Student: How does a binder cover a greasy strip bordered by charges? That is the problem on the Exodeoxyribonuclease 7 small subunit, whose helices display leucines and valines among acidic side chains and an arginine.

The target sequence is: MTELTYEQALEKLDQKLRELEEGRLSLEDSLKAVDEARAYLKVCQDRLEAAQARIEVRGEPAAPVAAESEAPF

The starting minibinder, 88 residues long, is: SSDEKEIKKITKVYLLGNAIDFIEENRDKLSPEEIKEFIKDAKKMIKKFVKLSLKSGLSPKTVYKLAKEGLKNPKKGKKVIKKLEKLA

In silico complex, binder last:
Amino acid sequence: MTELTYEQALEKLDQKLRELEEGRLSLEDSLKAVDEARAYLKVCQDRLEAAQARIEVRGEPAAPVAAESEAPF
Amino acid sequence: SSDEKEIKKITKVYLLGNAIDFIEENRDKLSPEEIKEFIKDAKKMIKKFVKLSLKSGLSPKTVYKLAKEGLKNPKKGKKVIKKLEKLA
């Protein structure tokens, strides 16, 4: 789990989403699949945030106007 | 394949995260059919967000910032899509 790449975690996430969309799951099985999808999402988020932290140390994002307009949610 | 592919991945992570969080917060109130529909709706919003991001020429770095900071108002991602449409 902790050694999944970003790409591998996304693949597993997509698999769980297909199970939720296409399967006729009981409520219990649906919630189990959601829990598993969330775990894979967490891995994806961690990998992505680590990659972005390295990028931001080296440089700034290029589109501040759009980000500033949308950031104040 | 590089920027488009990366934008799709970033968008999935954060918009699906919002949908998954909502499902978890309301798990005692949702039927299997409602859970399925939330996933389908999230995927539709992902497609719209990706399409508009590419049309607007956004980089993966910009998409990451928008998606990550995007949405505490996001049970309905529609407001974000509308704002992005204005920026395109």

Tutor: It has to bury nonpolar surface while leaving charged groups access to water or a partner. All structures and binding effects discussed here are computed, not measured. Each step makes substitutions in the current lead, the best binder so far.

Student: What do I39K and Y64S do?

Tutor: Predicted binding is much weaker. Binder Ile39, in helix 2, rests against target Leu17, Leu20 and Glu21, while binder Tyr64, in helix 3, meets target Glu49 and Gln52. The variant has no reliable placement. A charge among leucines is plausibly costly, though losing the ring may also matter.

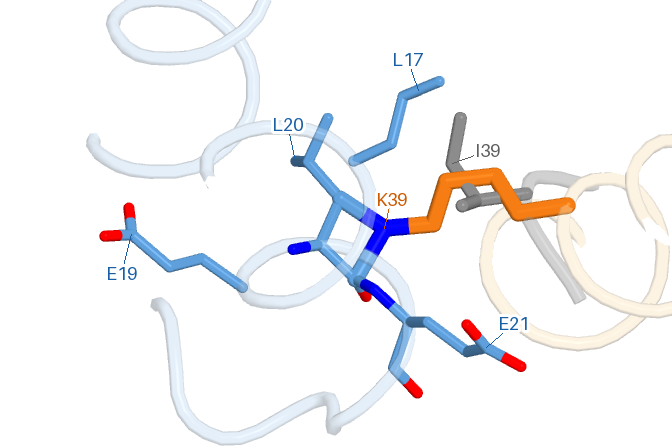
I39K beside target Leu17, Leu20 and Glu21, with the old side chain gray, the new one orange and target residues blue. Each close-up shows one of several predicted models, with close polar atoms joined by dashes; the text follows the consensus of the predictions, so the two can differ.

Student: And Y14H, P32Y and T62E?

Tutor: They bring a predicted loss. In helix 1, binder Tyr14 contacts target Gln45 and Leu48 and hydrogen-bonds to Glu49; histidine only grazes Leu48. Binder Tyr32 trades proline's contact with target Leu27 for others, including hydrogen bonds to the target backbone at Leu20 and Gly23. Binder position 62 stays off the interface. No single cause is isolated.

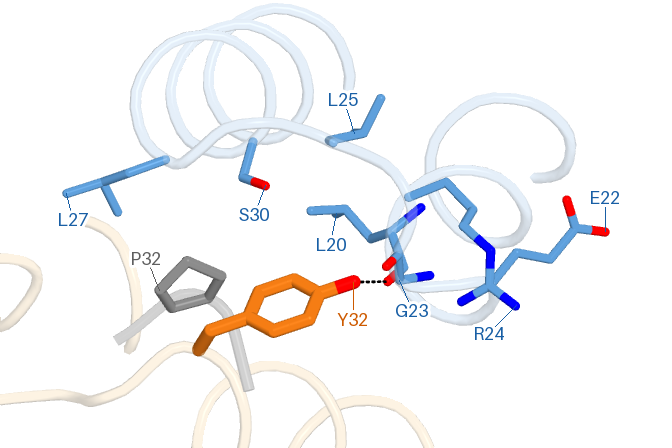
P32Y near target Leu20, Gly23, Leu27 and Ser30.

Student: What if Y14H comes with E6K, R27S and K61M?

Tutor: Predicted binding is essentially unchanged. Binder His14 again lacks the hydrogen bond, Lys6 has no lasting contact, and loop residue Ser27 loses arginine's salt bridge to target Asp35. However, binder Met61 reaches target Ile55, and binder Glu24 pairs with target Arg38, which may compensate.

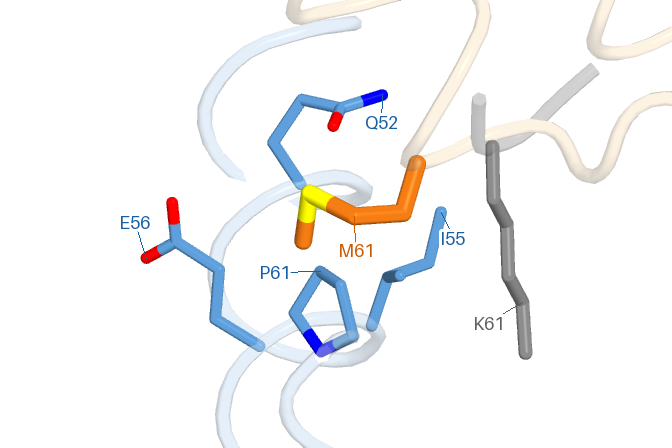
K61M near target Gln52, Ile55 and Glu56.

Student: How about I39E, K40A and K43D?

Tutor: The predicted loss is large, and the binding geometry is uncertain. All three original side chains touch target Glu21, with binder Lys43 forming a salt bridge. The new acids probably repel that glutamate and suit the neighboring leucines poorly.

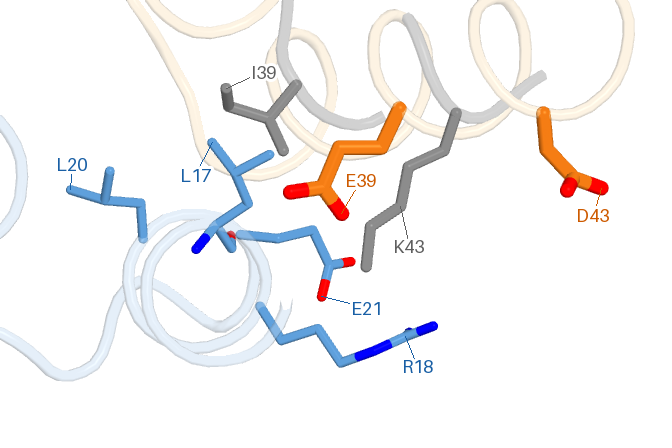
I39E and K43D beside target Leu17, Leu20 and Glu21.

Student: What follows from L16G and K83E?

Tutor: This variant is predicted to bind more weakly, with no dependable pose. Binder Leu16, in helix 1, lies against target Leu17 and Leu41, whereas binder Lys83, in helix 4, has no regular partner. Glycine is the likelier cause, since it removes packing surface and tends to loosen helices.

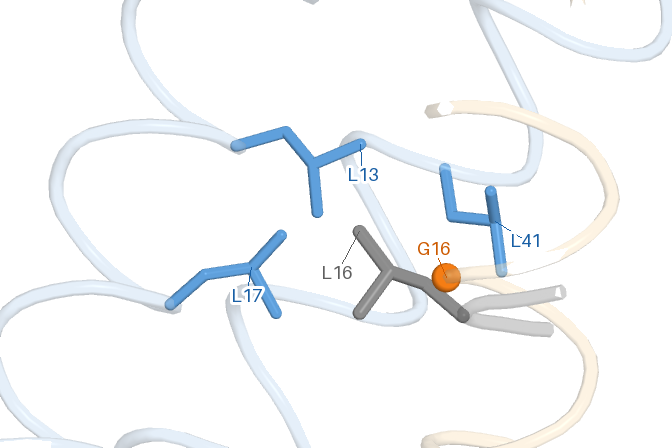
L16G near target Leu13, Leu17 and Leu41.

Student: And I20H, K36I, E69L and K83R?

Tutor: The predicted effect is strongly negative. Binder Ile20 nestles among target Val34, Ala37, Arg38 and Leu41, where a polar ring may fit badly. Binder Lys36 touches target Glu21, and the other two positions lack steady contacts. Without a trustworthy complex, blaming histidine remains an inference.

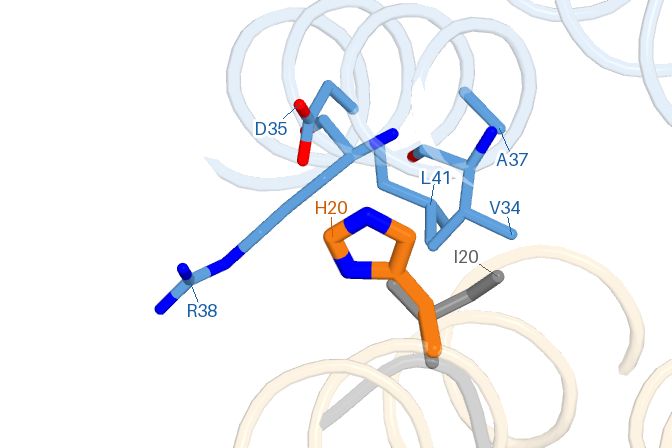
I20H, overlaid on the earlier pose, near target Val34, Ala37, Arg38 and Leu41.

Student: What about Y14P, P32A and I35Y?

Tutor: Predicted binding is far weaker, with no clear docking position. Proline removes binder Tyr14's contacts and may distort helix 1. Binder Pro32 and Ile35 originally cover target Leu27 and Leu31, so changing their size could also hurt.

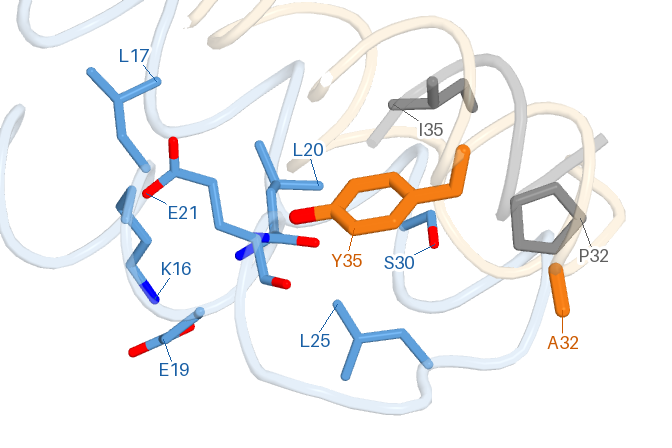
I35Y and P32A, overlaid on the earlier pose, near target Leu20, Leu25 and Ser30.

Student: How do K9N, P32V, L71V and K83H fare?

Tutor: The predicted effect is about neutral. Binder Asn9 keeps target Leu10 but loses Tyr6 and the salt bridge to Glu7. Binder Val32, nonpolar like proline, still covers target Leu27. Binder Val71 stays clear, and His83 picks up target Phe73, perhaps offsetting the losses.

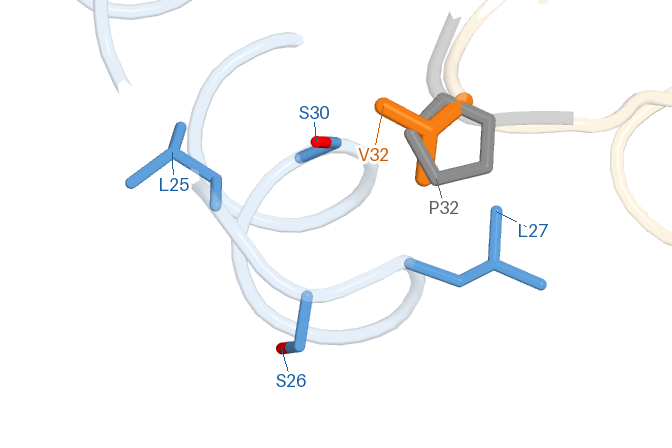
P32V near target Leu25, Leu27 and Ser30.

Student: And I39M with Y64E?

Tutor: There is a predicted loss, so the starting design remains the current lead. The pose is unresolved. Flexible methionine may fit the target's leucines less well than isoleucine, or binder Glu64 may repel target Glu49.

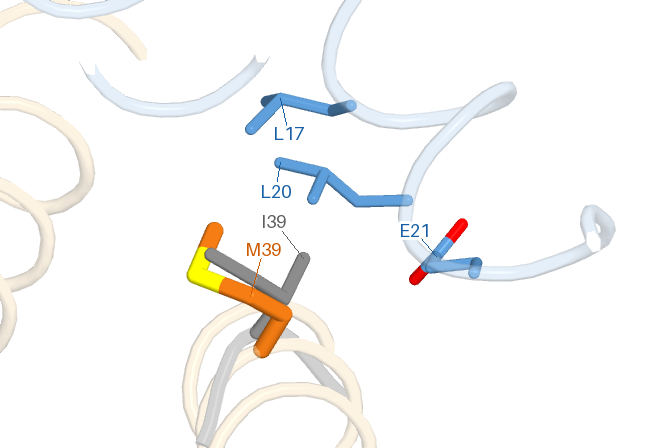
I39M, overlaid on the earlier pose, beside target Leu17, Leu20 and Glu21.

Student: What happens with G17A, K40L and Y64F?

Tutor: Predicted binding is stronger, and this becomes the current lead. Binder Ala17 brushes target Leu41 and Gln45, binder Leu40 retains contact with target Glu21, and binder Phe64 still meets target Glu49 and Gln52. Such similar contacts explain little. Alanine may steady helix 1, and phenylalanine may be easier to bury, but neither is tested alone.

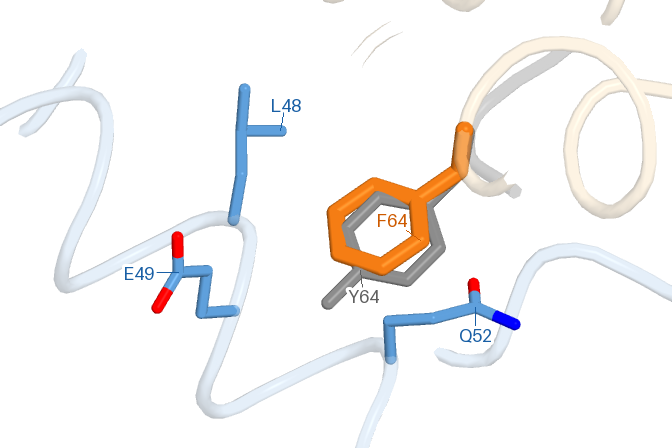
Y64F, with the old binder overlaid on the new pose, near target Leu48, Glu49 and Gln52.

Student: From there, what do L16V, D21S and E24K do?

Tutor: They cause a large predicted loss, leaving no credible pose. Valine shortens the binder's reach toward target Leu17 and Leu41. Serine removes the salt bridge to target Arg38, and lysine puts a positive charge near that arginine, possibly outweighing any relief of repulsion from target Asp35.

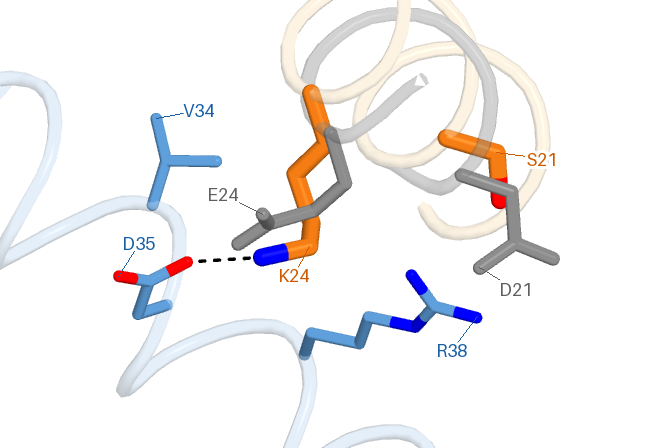
E24K and D21S near target Val34, Asp35 and Arg38.

Student: And D21A, I39A, K61E and F64L?

Tutor: Predicted binding is weaker. Binder Ala21 cannot pair with target Arg38, and binder Ala39 hardly reaches target Leu17 and Leu20. Binder Glu61 loses lysine's hydrogen bond to the backbone of target Glu60, while binder Leu64 exchanges target Glu49 for Leu48. Reduced packing and polar pairing may both contribute.

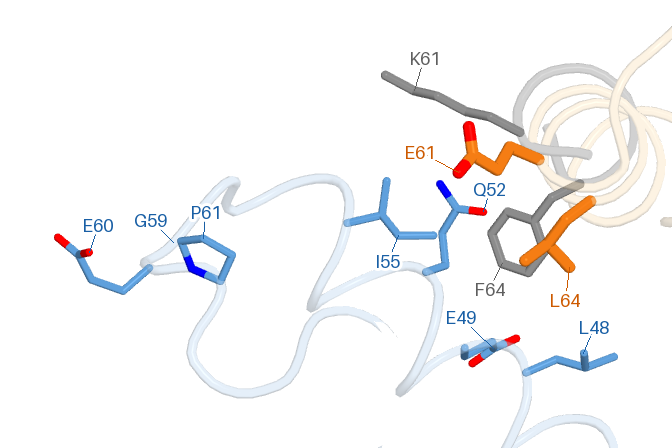
F64L and K61E near target Leu48, Glu49, Gln52 and Glu60.

Student: What about L16I, D21N, K61S and L71E?

Tutor: This step gives a predicted gain, and all four carry forward. Binder Ile16 keeps target Leu17 and Leu41, although binder Asn21 gives up the salt bridge to target Arg38. Binder Ser61 hydrogen-bonds to target Gln52 instead of Glu60, and the binder's loop gains a hydrogen bond from Glu71 to target Gln45. Glutamine amides both donate and accept hydrogen bonds, so these partners plausibly help.

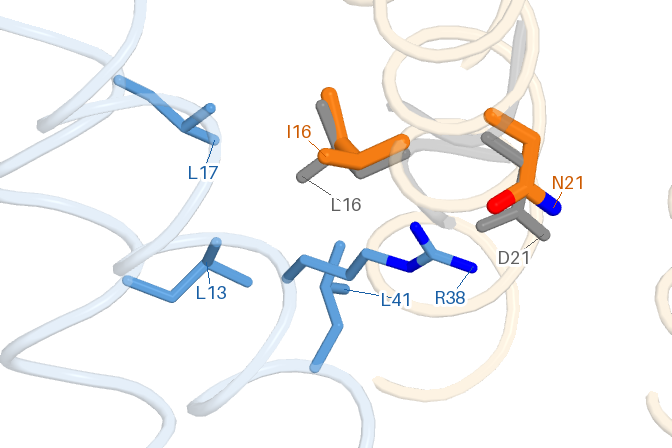
L16I and D21N near target Leu17, Arg38 and Leu41.

Student: How do I16L, A17G, I23L and F64Y compare?

Tutor: That design is predicted to bind much more weakly, and its pose shifts. Binder Leu16 and Gly17 ease off target Leu41, and binder Tyr64 keeps only target Gln52. Binder Leu23 still touches target Val34, but binder Ile20 no longer does, and Ser61 loses its hydrogen bond. Together, modest shape changes apparently unsettle the fit.

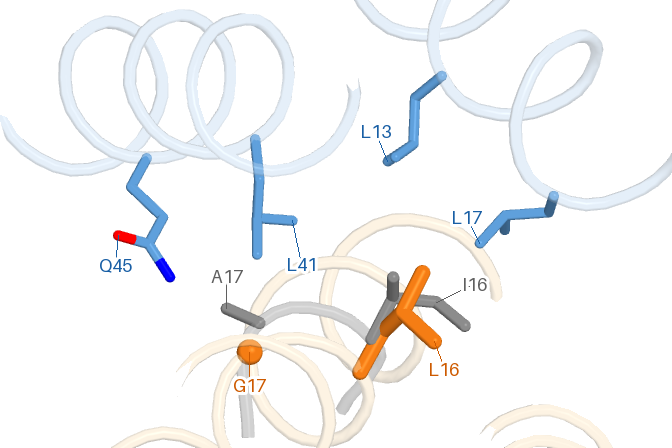
I16L and A17G near target Leu13, Leu17, Leu41 and Gln45.

Student: And S61K, F64Y and E71L?

Tutor: The predicted effect is negative. The binder's hydrogen bonds to target Gln52 and Gln45 vanish, while tyrosine keeps phenylalanine's contacts. This supports a role for those bonds, though the added hydroxyl could also carry a cost.

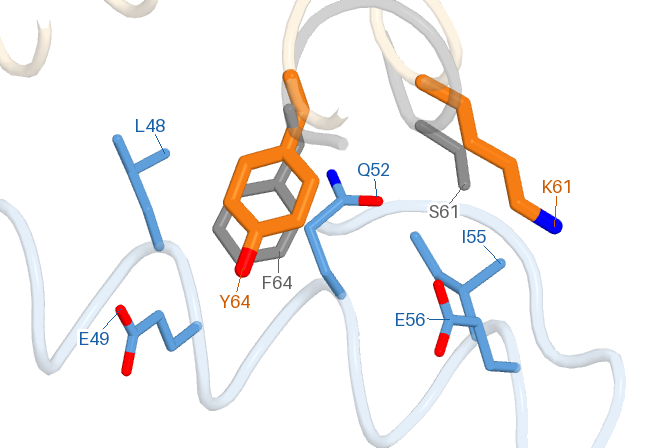
F64Y and S61K near target Leu48, Glu49, Gln52 and Ile55.

Student: What do K9R and E69A do?

Tutor: The variant is predicted to bind more tightly and becomes the current lead. In helix 1, binder Arg9 keeps lysine's contacts with target Tyr6 and Leu10 and adds a salt bridge to target Glu7, perhaps through its longer reach. Binder Asn21 also hydrogen-bonds to target Arg38, and packing around target Leu41 rearranges. Binder position 69 has no steady contact either way, but could act indirectly.

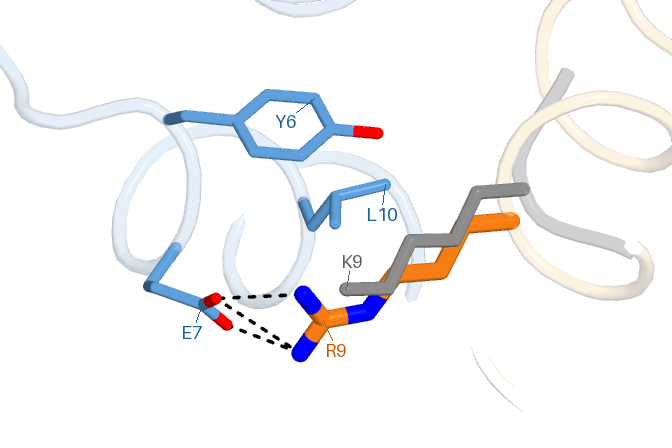
K9R beside target Tyr6, Glu7 and Leu10.

Student: Which design is best overall?

Tutor: This one, with predicted binding far stronger than at the start. It carries K9R, L16I, G17A, D21N, K40L, K61S, Y64F, E69A and L71E.

Its sequence is: SSDEKEIKRITKVYLIANAINFIEENRDKLSPEEIKEFILDAKKMIKKFVKLSLKSGLSPSTVFKLAKAGEKNPKKGKKVIKKLEKLA

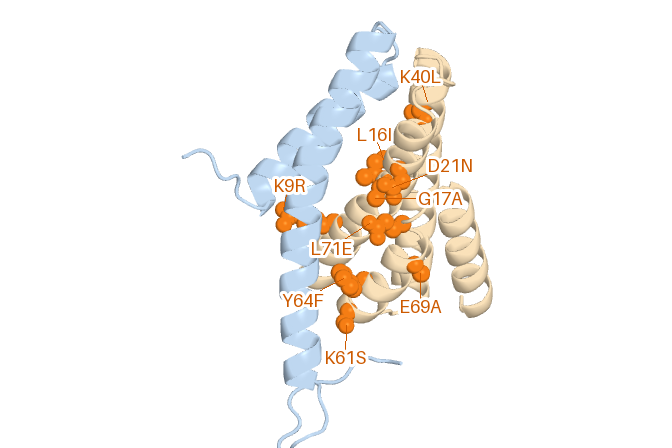
The final complex, with the target pale blue, the binder pale orange and side chains that differ from the start as orange spheres.

Student: So what does this target want from a binder?

Tutor: The predictions favor a closely fitted nonpolar core: binder Val13, Ile16, Ile20 and Ile39 against the target's leucines and valine, with binder Tyr14 and Phe64 near target Leu48. Around it they favor complementary charges, with binder Arg9, Lys12, Glu24 and Lys43 facing target Glu7, Asp14, Arg38 and Glu21, respectively. They also favor hydrogen-bonding groups at binder positions 61 and 71 for the target's glutamines.

They disfavor charged or undersized residues in the core, glycine or proline within helix 1, and like charges facing target Glu21 or Arg38. Because the substitutions come in groups, these patterns are firmer than the credit for any one residue.